A binder for a helical protein surface has to cover exposed hydrophobic side chains without stranding the charged groups that lie among them. This site posed that problem on an RNase III domain-containing protein from Verrucomicrobiota, where aliphatic and aromatic residues were interspersed with arginines and carboxylates. Nothing here was measured: the structures were predicted, and every judgment of binding was inferred from them.

The target, possibly a single domain of the protein: MKKANSKLDPKRREQELAWIGDTILDLYARTWILENYGTVSGEILRSMTSNQFLACFGNPTSVEARIGVLYREEGMDAAFSWIESELLPLFKKQRKNSR

The starting design, a minibinder of 94 residues: SDDRRREALLDLAQTLVKKFSRRHHGPDAEAIRELAEAAVAAAAEYARGGDKEALEKFLEYMEALAALTSDFDDWDDDDDDDDDDDDDDGDDFG

A model of the two together, with the target as the first chain:
Amino acid sequence: MKKANSKLDPKRREQELAWIGDTILDLYARTWILENYGTVSGEILRSMTSNQFLACFGNPTSVEARIGVLYREEGMDAAFSWIESELLPLFKKQRKNSR
Amino acid sequence: SDDRRREALLDLAQTLVKKFSRRHHGPDAEAIRELAEAAVAAAAEYARGGDKEALEKFLEYMEALAALTSDFDDWDDDDDDDDDDDDDDGDDFG
């Protein structure tokens, strides 16, 4: 049985933060979709959370890890605000345009 | 809003239970199912009161699930099944 919390292993710590960040991004996306459409759309949810979309901003794992760090250091509202300010504008633009 | 976030977390947790129940068999399947159900319970607690502690428990259970499946990338590499959208009844012969 391995220790789950590996402060001594930076690679595992980044993966744990990215897992947390991925979960938070999913939560943000579902919240936004519910607020704007009244029900969760799987197609929209997948578009907002895909590695293809995140790659527009950098390495997807690193983007997710950054969200995880924000949650750990500043809480859920800060993580949500960051997603809203840094990721959501491009997503909205892509939905409006065929490109 | 807080009400939509609470609703969203519960929906996310229930979707995850379905995924873990369908994808894991063998000796760890019971532990995985129990952790997934605990995550749903934490999400339900958060949905009722918005308590940060319940949200933290949910995320801890998610971390434990990832460790138990030995696959931190399983949720990140979500191109392999693409039906992450909440419903699995519309697909097959039954």

A script chose the mutations, making each variant from the baseline, the best design up to that point. All mutations were in the binder.

The first variant was W75L/D82W, both in helix 4. W75 rested against the target's W19, while D82 had no lasting contact. Computed binding was about unchanged, and the starting design remained the baseline. The binder shifted, with L75 still touching W19, which suggested that a smaller hydrophobic side chain could serve there. W82 found no steady partner.

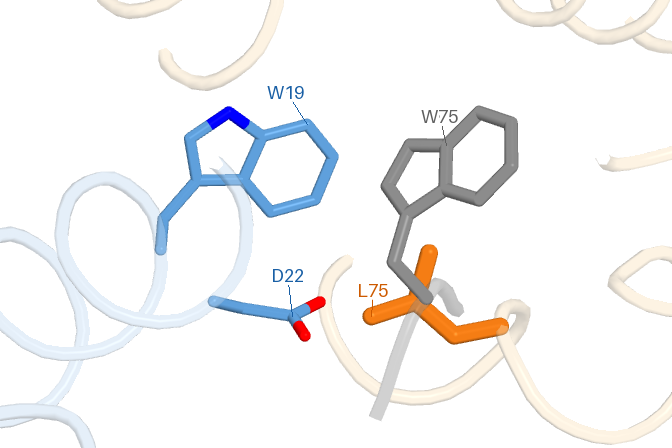
W75L near target W19 and D22, with the old side chain in gray, the new one in orange and target residues in blue. Here and below, any dashes link polar atoms that lie close in one sampled model; the text follows the consensus of the predictions, so the two can differ.

In R5T/F72M, the original R5 of helix 1 lay against target L27 and F80 and formed a salt bridge with D77, while F72 touched target W19. This variant was inferior by the score and was set aside. T5 met target L27, M76 and F80 and hydrogen-bonded to T31, and binder E56 gained a hydrogen bond to target Y71. However, the salt bridge was gone and M72 made no steady contact. Either loss may have outweighed the gains.

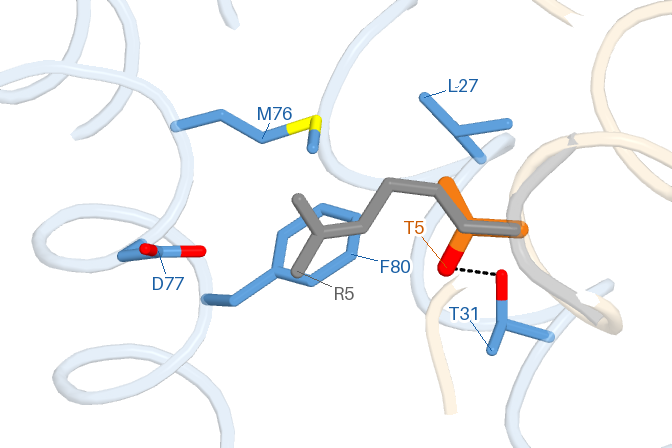
R5T with target L27, T31, M76, D77 and F80.

L12A/E56Q changed a helix 1 leucine nestled among target D26, L27 and R30, and a helix 3 glutamate that grazed target Y71. Computed binding went down sharply, and neither mutation was kept. The model could not place the binder reliably, so there were no new contacts to read. Since E56 had touched so little, the likelier cause was the gap left by shortening leucine to alanine.

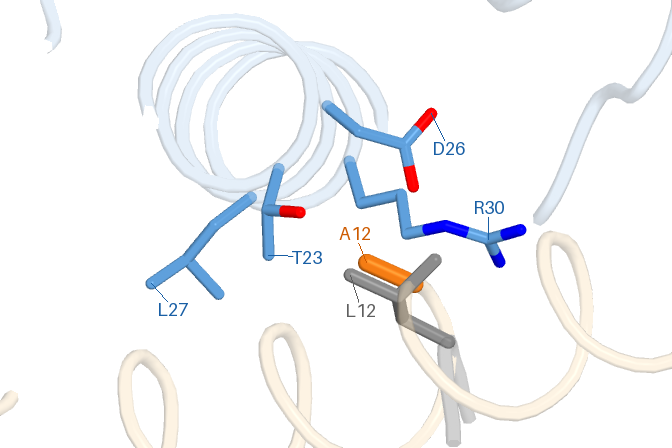
L12A with target T23, D26, L27 and R30.

A8R/L12A paired the same truncation with a mutation one turn away, where A8 sat against target R30 and T31. It was far less likely to bind, by the model, and was dropped. Again no dependable pose emerged. The repeat strengthened the case against L12A, although an arginine beside target R30 could have added crowding and repulsion of its own.

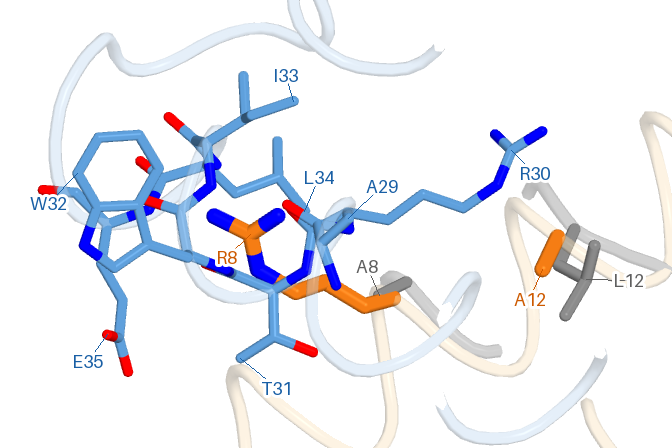
A8R/L12A laid onto the earlier design's pose, beside target residues A29 through E35.

T15S/D76E altered T15, which brushed target R30, and D76 in helix 4, which lay near the similarly charged target D22. The calculation disfavored it, leaving the baseline in place. In a shifted pose, S15 still brushed R30 and E76 had no stable contact. Separating like charges would ordinarily help, so the contacts did not explain this result.

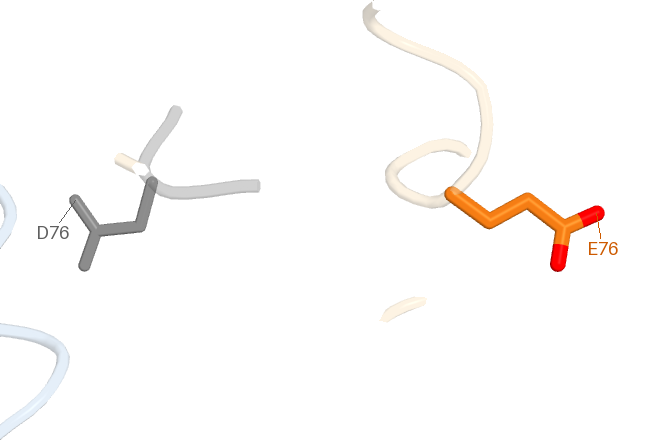
D76E with the old binder laid onto the new pose and no target residue near enough to draw.

R5S/F72K returned to the arginine that met target L27, F80 and D77, and the phenylalanine on target W19. The variant was far inferior by the score and was discarded. Its placement on the target was uncertain. Serine has neither arginine's reach nor its charge, and lysine brings a charge where an aromatic ring had been, so both patches may have suffered.

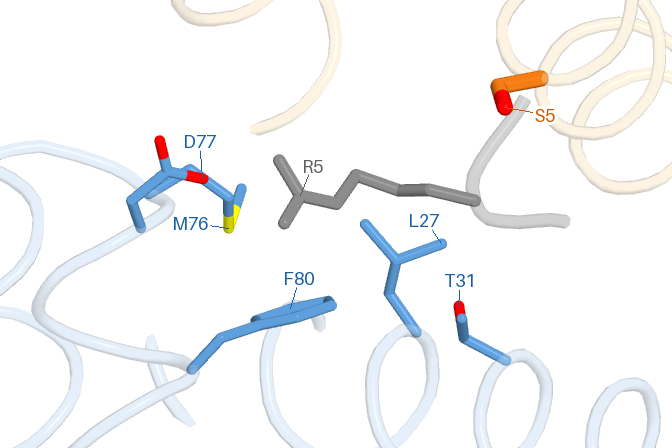
R5S laid onto the earlier design's pose, with target L27, T31, M76, D77 and F80.

R4Y/L59M replaced R4, which leaned on target L34 and E35, and L59 in helix 3, which touched target T23 and Y71. Computed binding went up, and this became the baseline. Y4 kept the same neighbors, while M59 extended its contacts to target I24 and M76. As the pose adjusted, binder S70 reached target R12 and binder S1 lost a backbone hydrogen bond to E35. Methionine, unbranched and flexible, plausibly fitted the hydrophobic pocket better than leucine, though its effect could not be separated from that of Y4.

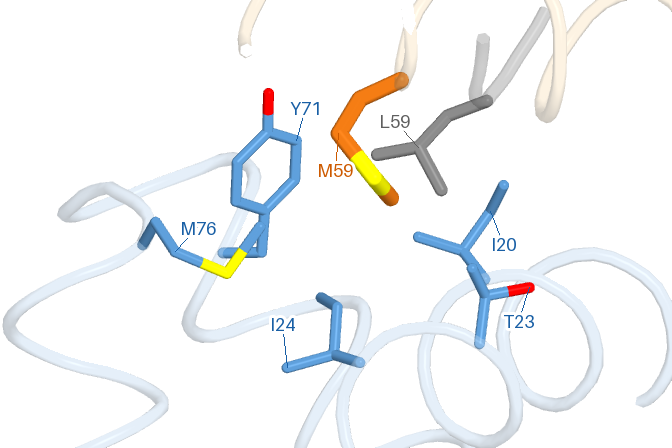
L59M with target I20, T23, I24, Y71 and M76.

Y4H/K52Y changed the new tyrosine on target L34 and E35, along with a helix 3 lysine that formed a salt bridge to target D77. The calculation had no clear preference, so the baseline stood. The pose moved, H4 retained both neighbors, and binder S1 recovered its hydrogen bond. Y52 lay against D77 and hydrogen-bonded to it, perhaps making up for the lost ion pair.

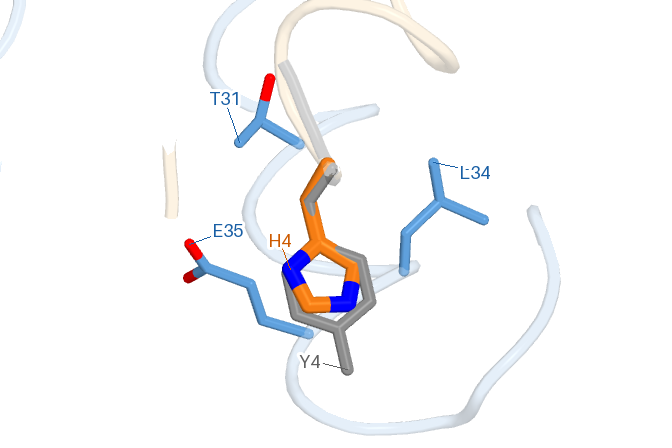
Y4H with target T31, L34 and E35.

In Y4A/A66M, the residues replaced were Y4, on target L34 and E35, and A66 of helix 3, on target W19. It was about as likely to bind, by the model, and was not adopted. A4 touched only E35, while M66 reached target E16 as well as W19. A shift in pose restored the binder's S1 hydrogen bond and removed its S70 contact. A loss at position 4 may have offset a gain at 66, or both effects may have been small.

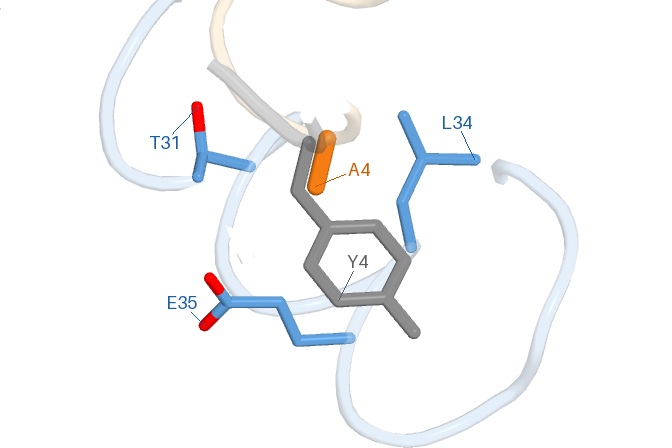
Y4A with target T31, L34 and E35.

A8Q/F20M involved two helix 1 residues, A8 against target R30 and T31, and F20 against target W19. Computed binding held roughly level, and the baseline was retained. Q8 hydrogen-bonded to R30 and touched target L34, and M20 stayed on W19. With the binder repositioned, its A66 and A67 gained contacts with target E16 and R12, respectively, while its E7 and S70 lost theirs with L34 and R12. The exchange appeared to be about even.

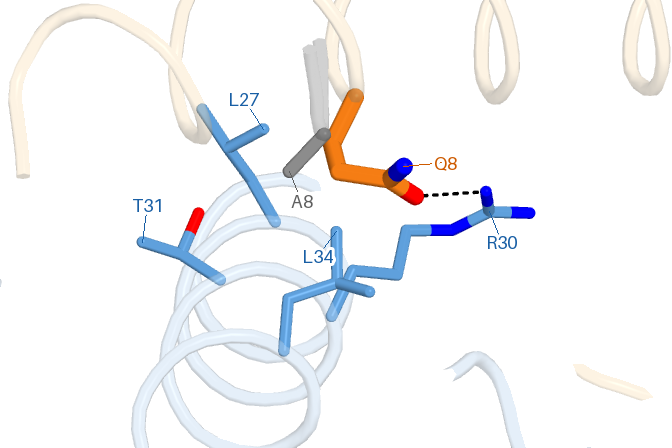
A8Q with target L27, R30, T31 and L34.

D11W/M59Y put aromatic rings in place of D11, the salt-bridge partner of target R30, and M59, which sat among target T23, I24, Y71 and M76. It was strongly disfavored by the calculation and went no further. No trustworthy pose was found. Tryptophan could not replace the ion pair, and a rigid tyrosine may have crowded the pocket, but the blame could not be divided between them.

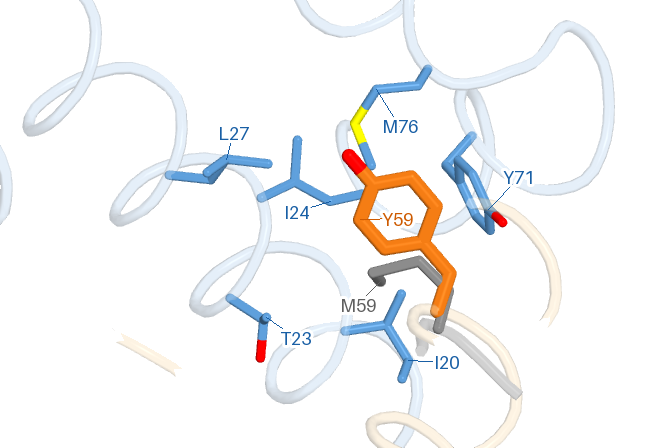
M59Y laid onto the earlier design's pose, with target I20, T23, I24, L27, Y71 and M76.

R5D/K52R changed two residues that formed salt bridges with target D77, with R5 also covering target L27 and F80. Computed binding went down steeply, so the baseline was kept. The complex could not be modelled with confidence. Because K52R preserved its charge, suspicion fell on R5D, which would put a short, negative side chain near both D77 and a hydrophobic patch.

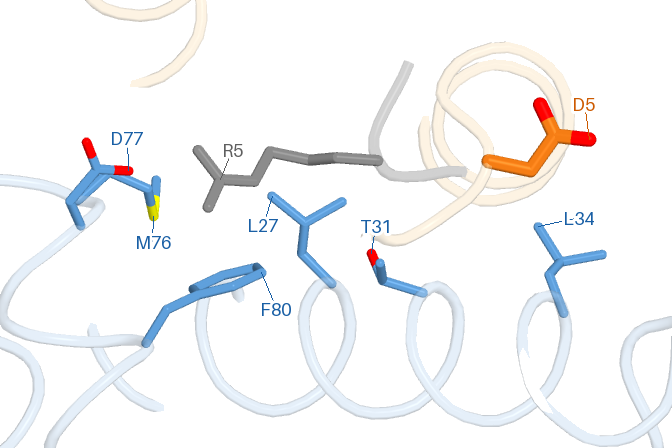
R5D laid onto the earlier design's pose, with target L27, D77, F80 and their neighbors.

R5F/M59F introduced phenylalanine both at the arginine spanning target L27, F80 and D77 and at the methionine in the pocket by target T23 and Y71. The variant was less likely to bind, by the model, and was not kept. F5 still covered L27 and F80 but could form no salt bridge. In the altered pose, F59 traded T23 for L27, and binder L55 came away from target M76. The missing charge, a ring that displaced helix 3, or both could have been responsible.

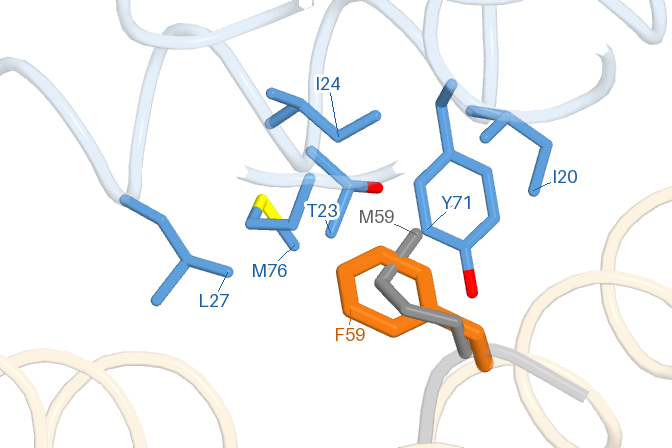
M59F with target I20, T23, I24, L27, Y71 and M76.

R5P/A8L changed neighboring turns of helix 1, where R5 met target L27, F80 and D77, and A8 met target R30 and T31. By the score it was much inferior, and it was abandoned. The prediction gave no reliable arrangement. Proline lacks both the positive charge and the backbone NH that a helix uses, making it a natural suspect. Glutamine had been accommodated at position 8, so size alone was a weak argument against leucine, though its branched shape might have mattered.

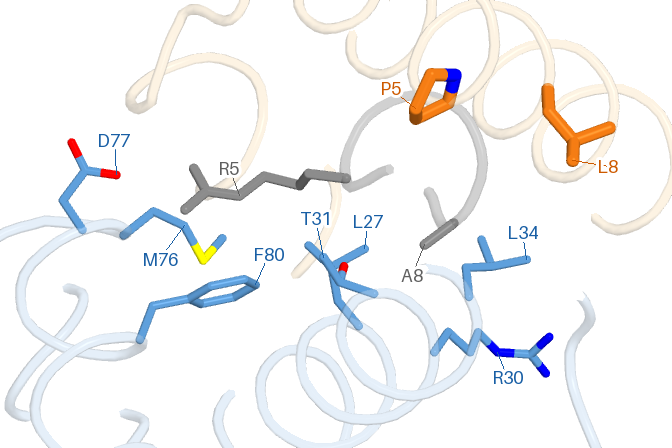
R5P/A8L laid onto the earlier design's pose, with target L27, R30, T31, L34, M76, D77 and F80.

Y4I/M59K replaced the tyrosine on target L34 and E35 and the methionine among target T23, I24, Y71 and M76. The calculation heavily disfavored it, and the baseline stayed. There was no credible pose to inspect. Position 4 had accepted quite different side chains, so M59K was the more probable cause. Lysine is flexible like methionine, but taking its charge out of water and into a largely nonpolar pocket is costly.

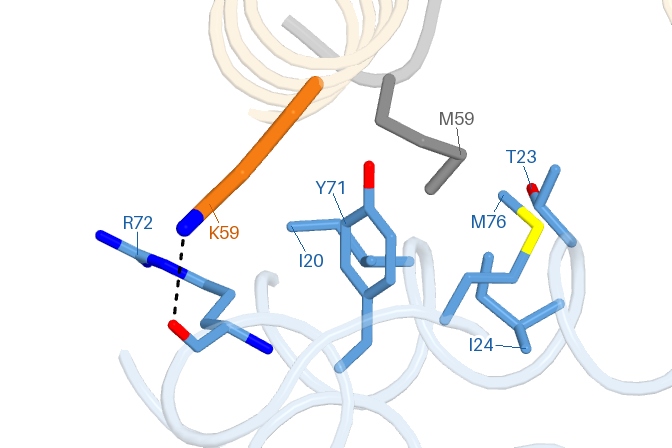
M59K with target I20, T23, I24, Y71, R72 and M76.

A66M/D83Y lengthened the alanine on target W19 and replaced a helix 4 aspartate that had no steady contact. This variant was superior by the score and became the baseline. M66 lay across target E16 and W19, Y83 only grazed target R46, and binder S70 left target R12 as the pose shifted. Broader coverage by methionine was a plausible benefit. Yet A66M had brought no net gain alongside Y4A, so keeping Y4 or introducing Y83 may also have mattered.

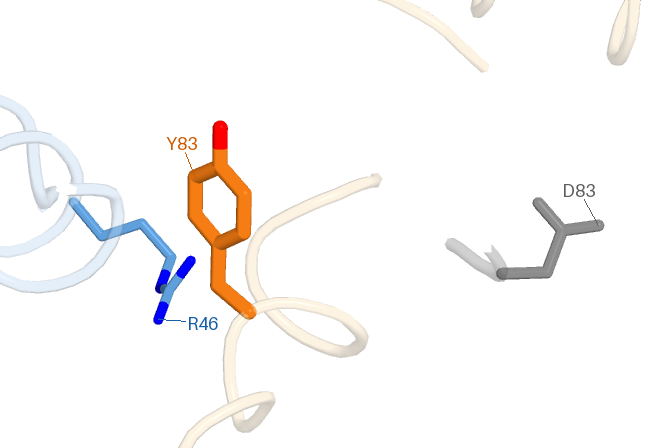
D83Y near target R46, with the old binder laid onto the new pose.

T15S/M62V altered T15, at the fringe of target R30, and M62 in helix 3, which touched target W19 and T23 and made a backbone hydrogen bond with W19. It was comparable by the score and was not carried forward. S15 remained marginal, V62 kept only T23, and binder W75 also lost W19. Other binder residues around that tryptophan may have sufficed. The result also hinted that D76E, more than T15S, had caused the earlier decline of that pair.

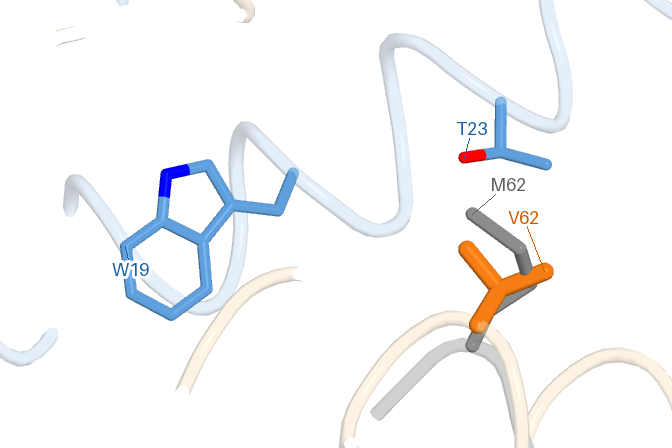
M62V with target W19 and T23.

L9A/D86S shortened a helix 1 leucine resting on target L27 and changed a helix 5 aspartate with no persistent contact. Computed binding went down, and the baseline was unchanged. A9 scarcely reached L27, S86 found no steady partner, and binder W75 came off target W19. Reduced cover of L27 was the simplest explanation.

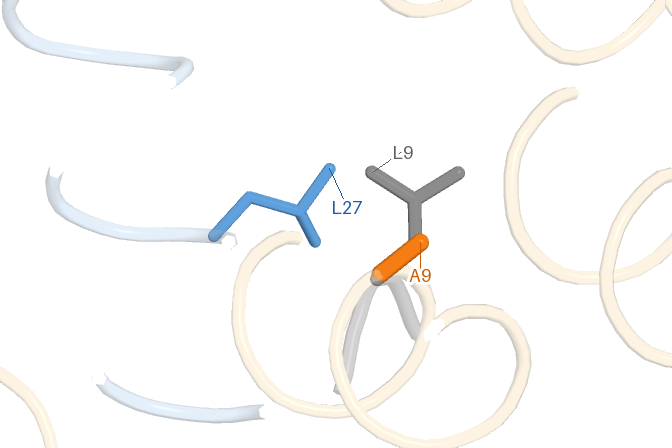
L9A with target L27.

The best design overall carried R4Y/L59M/A66M/D83Y. It was far superior to the start by the score, and its interface was predicted with confidence.

Its sequence: SDDYRREALLDLAQTLVKKFSRRHHGPDAEAIRELAEAAVAAAAEYARGGDKEALEKFMEYMEALMALTSDFDDWDDDDDDDYDDDDDDGDDFG

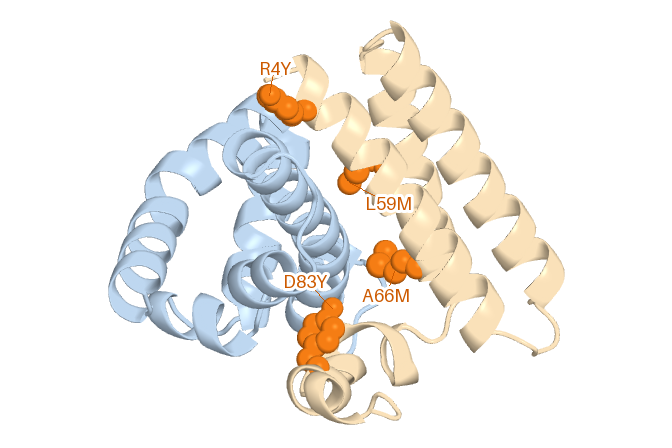
The final complex, with the target in pale blue, the binder in pale orange and side chains that differ from the start as orange spheres.

The predictions favored an interface carried mainly by binder helices 1 and 3. On helix 1, they favored leucines at 9 and 12 over target L27, an aspartate at 11 paired with target R30, and an arginine at 5 that could cover target L27 and F80 while reaching D77. Position 4 was permissive, and position 8 accepted alanine or glutamine. On helix 3, they favored a flexible hydrophobic residue at 59, with methionine in the best designs, supported by L55 on target M76 and E63 paired with target R72. Around target W19, nonpolar side chains at binder positions 20, 62, 66 and 75 suited the site, with some freedom of size.

Because mutations came in pairs, the individual preferences remained inferences. With that caution, the predictions argued against replacing the binder's R5, shortening L9 or L12, giving up the D11 salt bridge or the F72 ring, and putting an aromatic or positively charged side chain at position 59.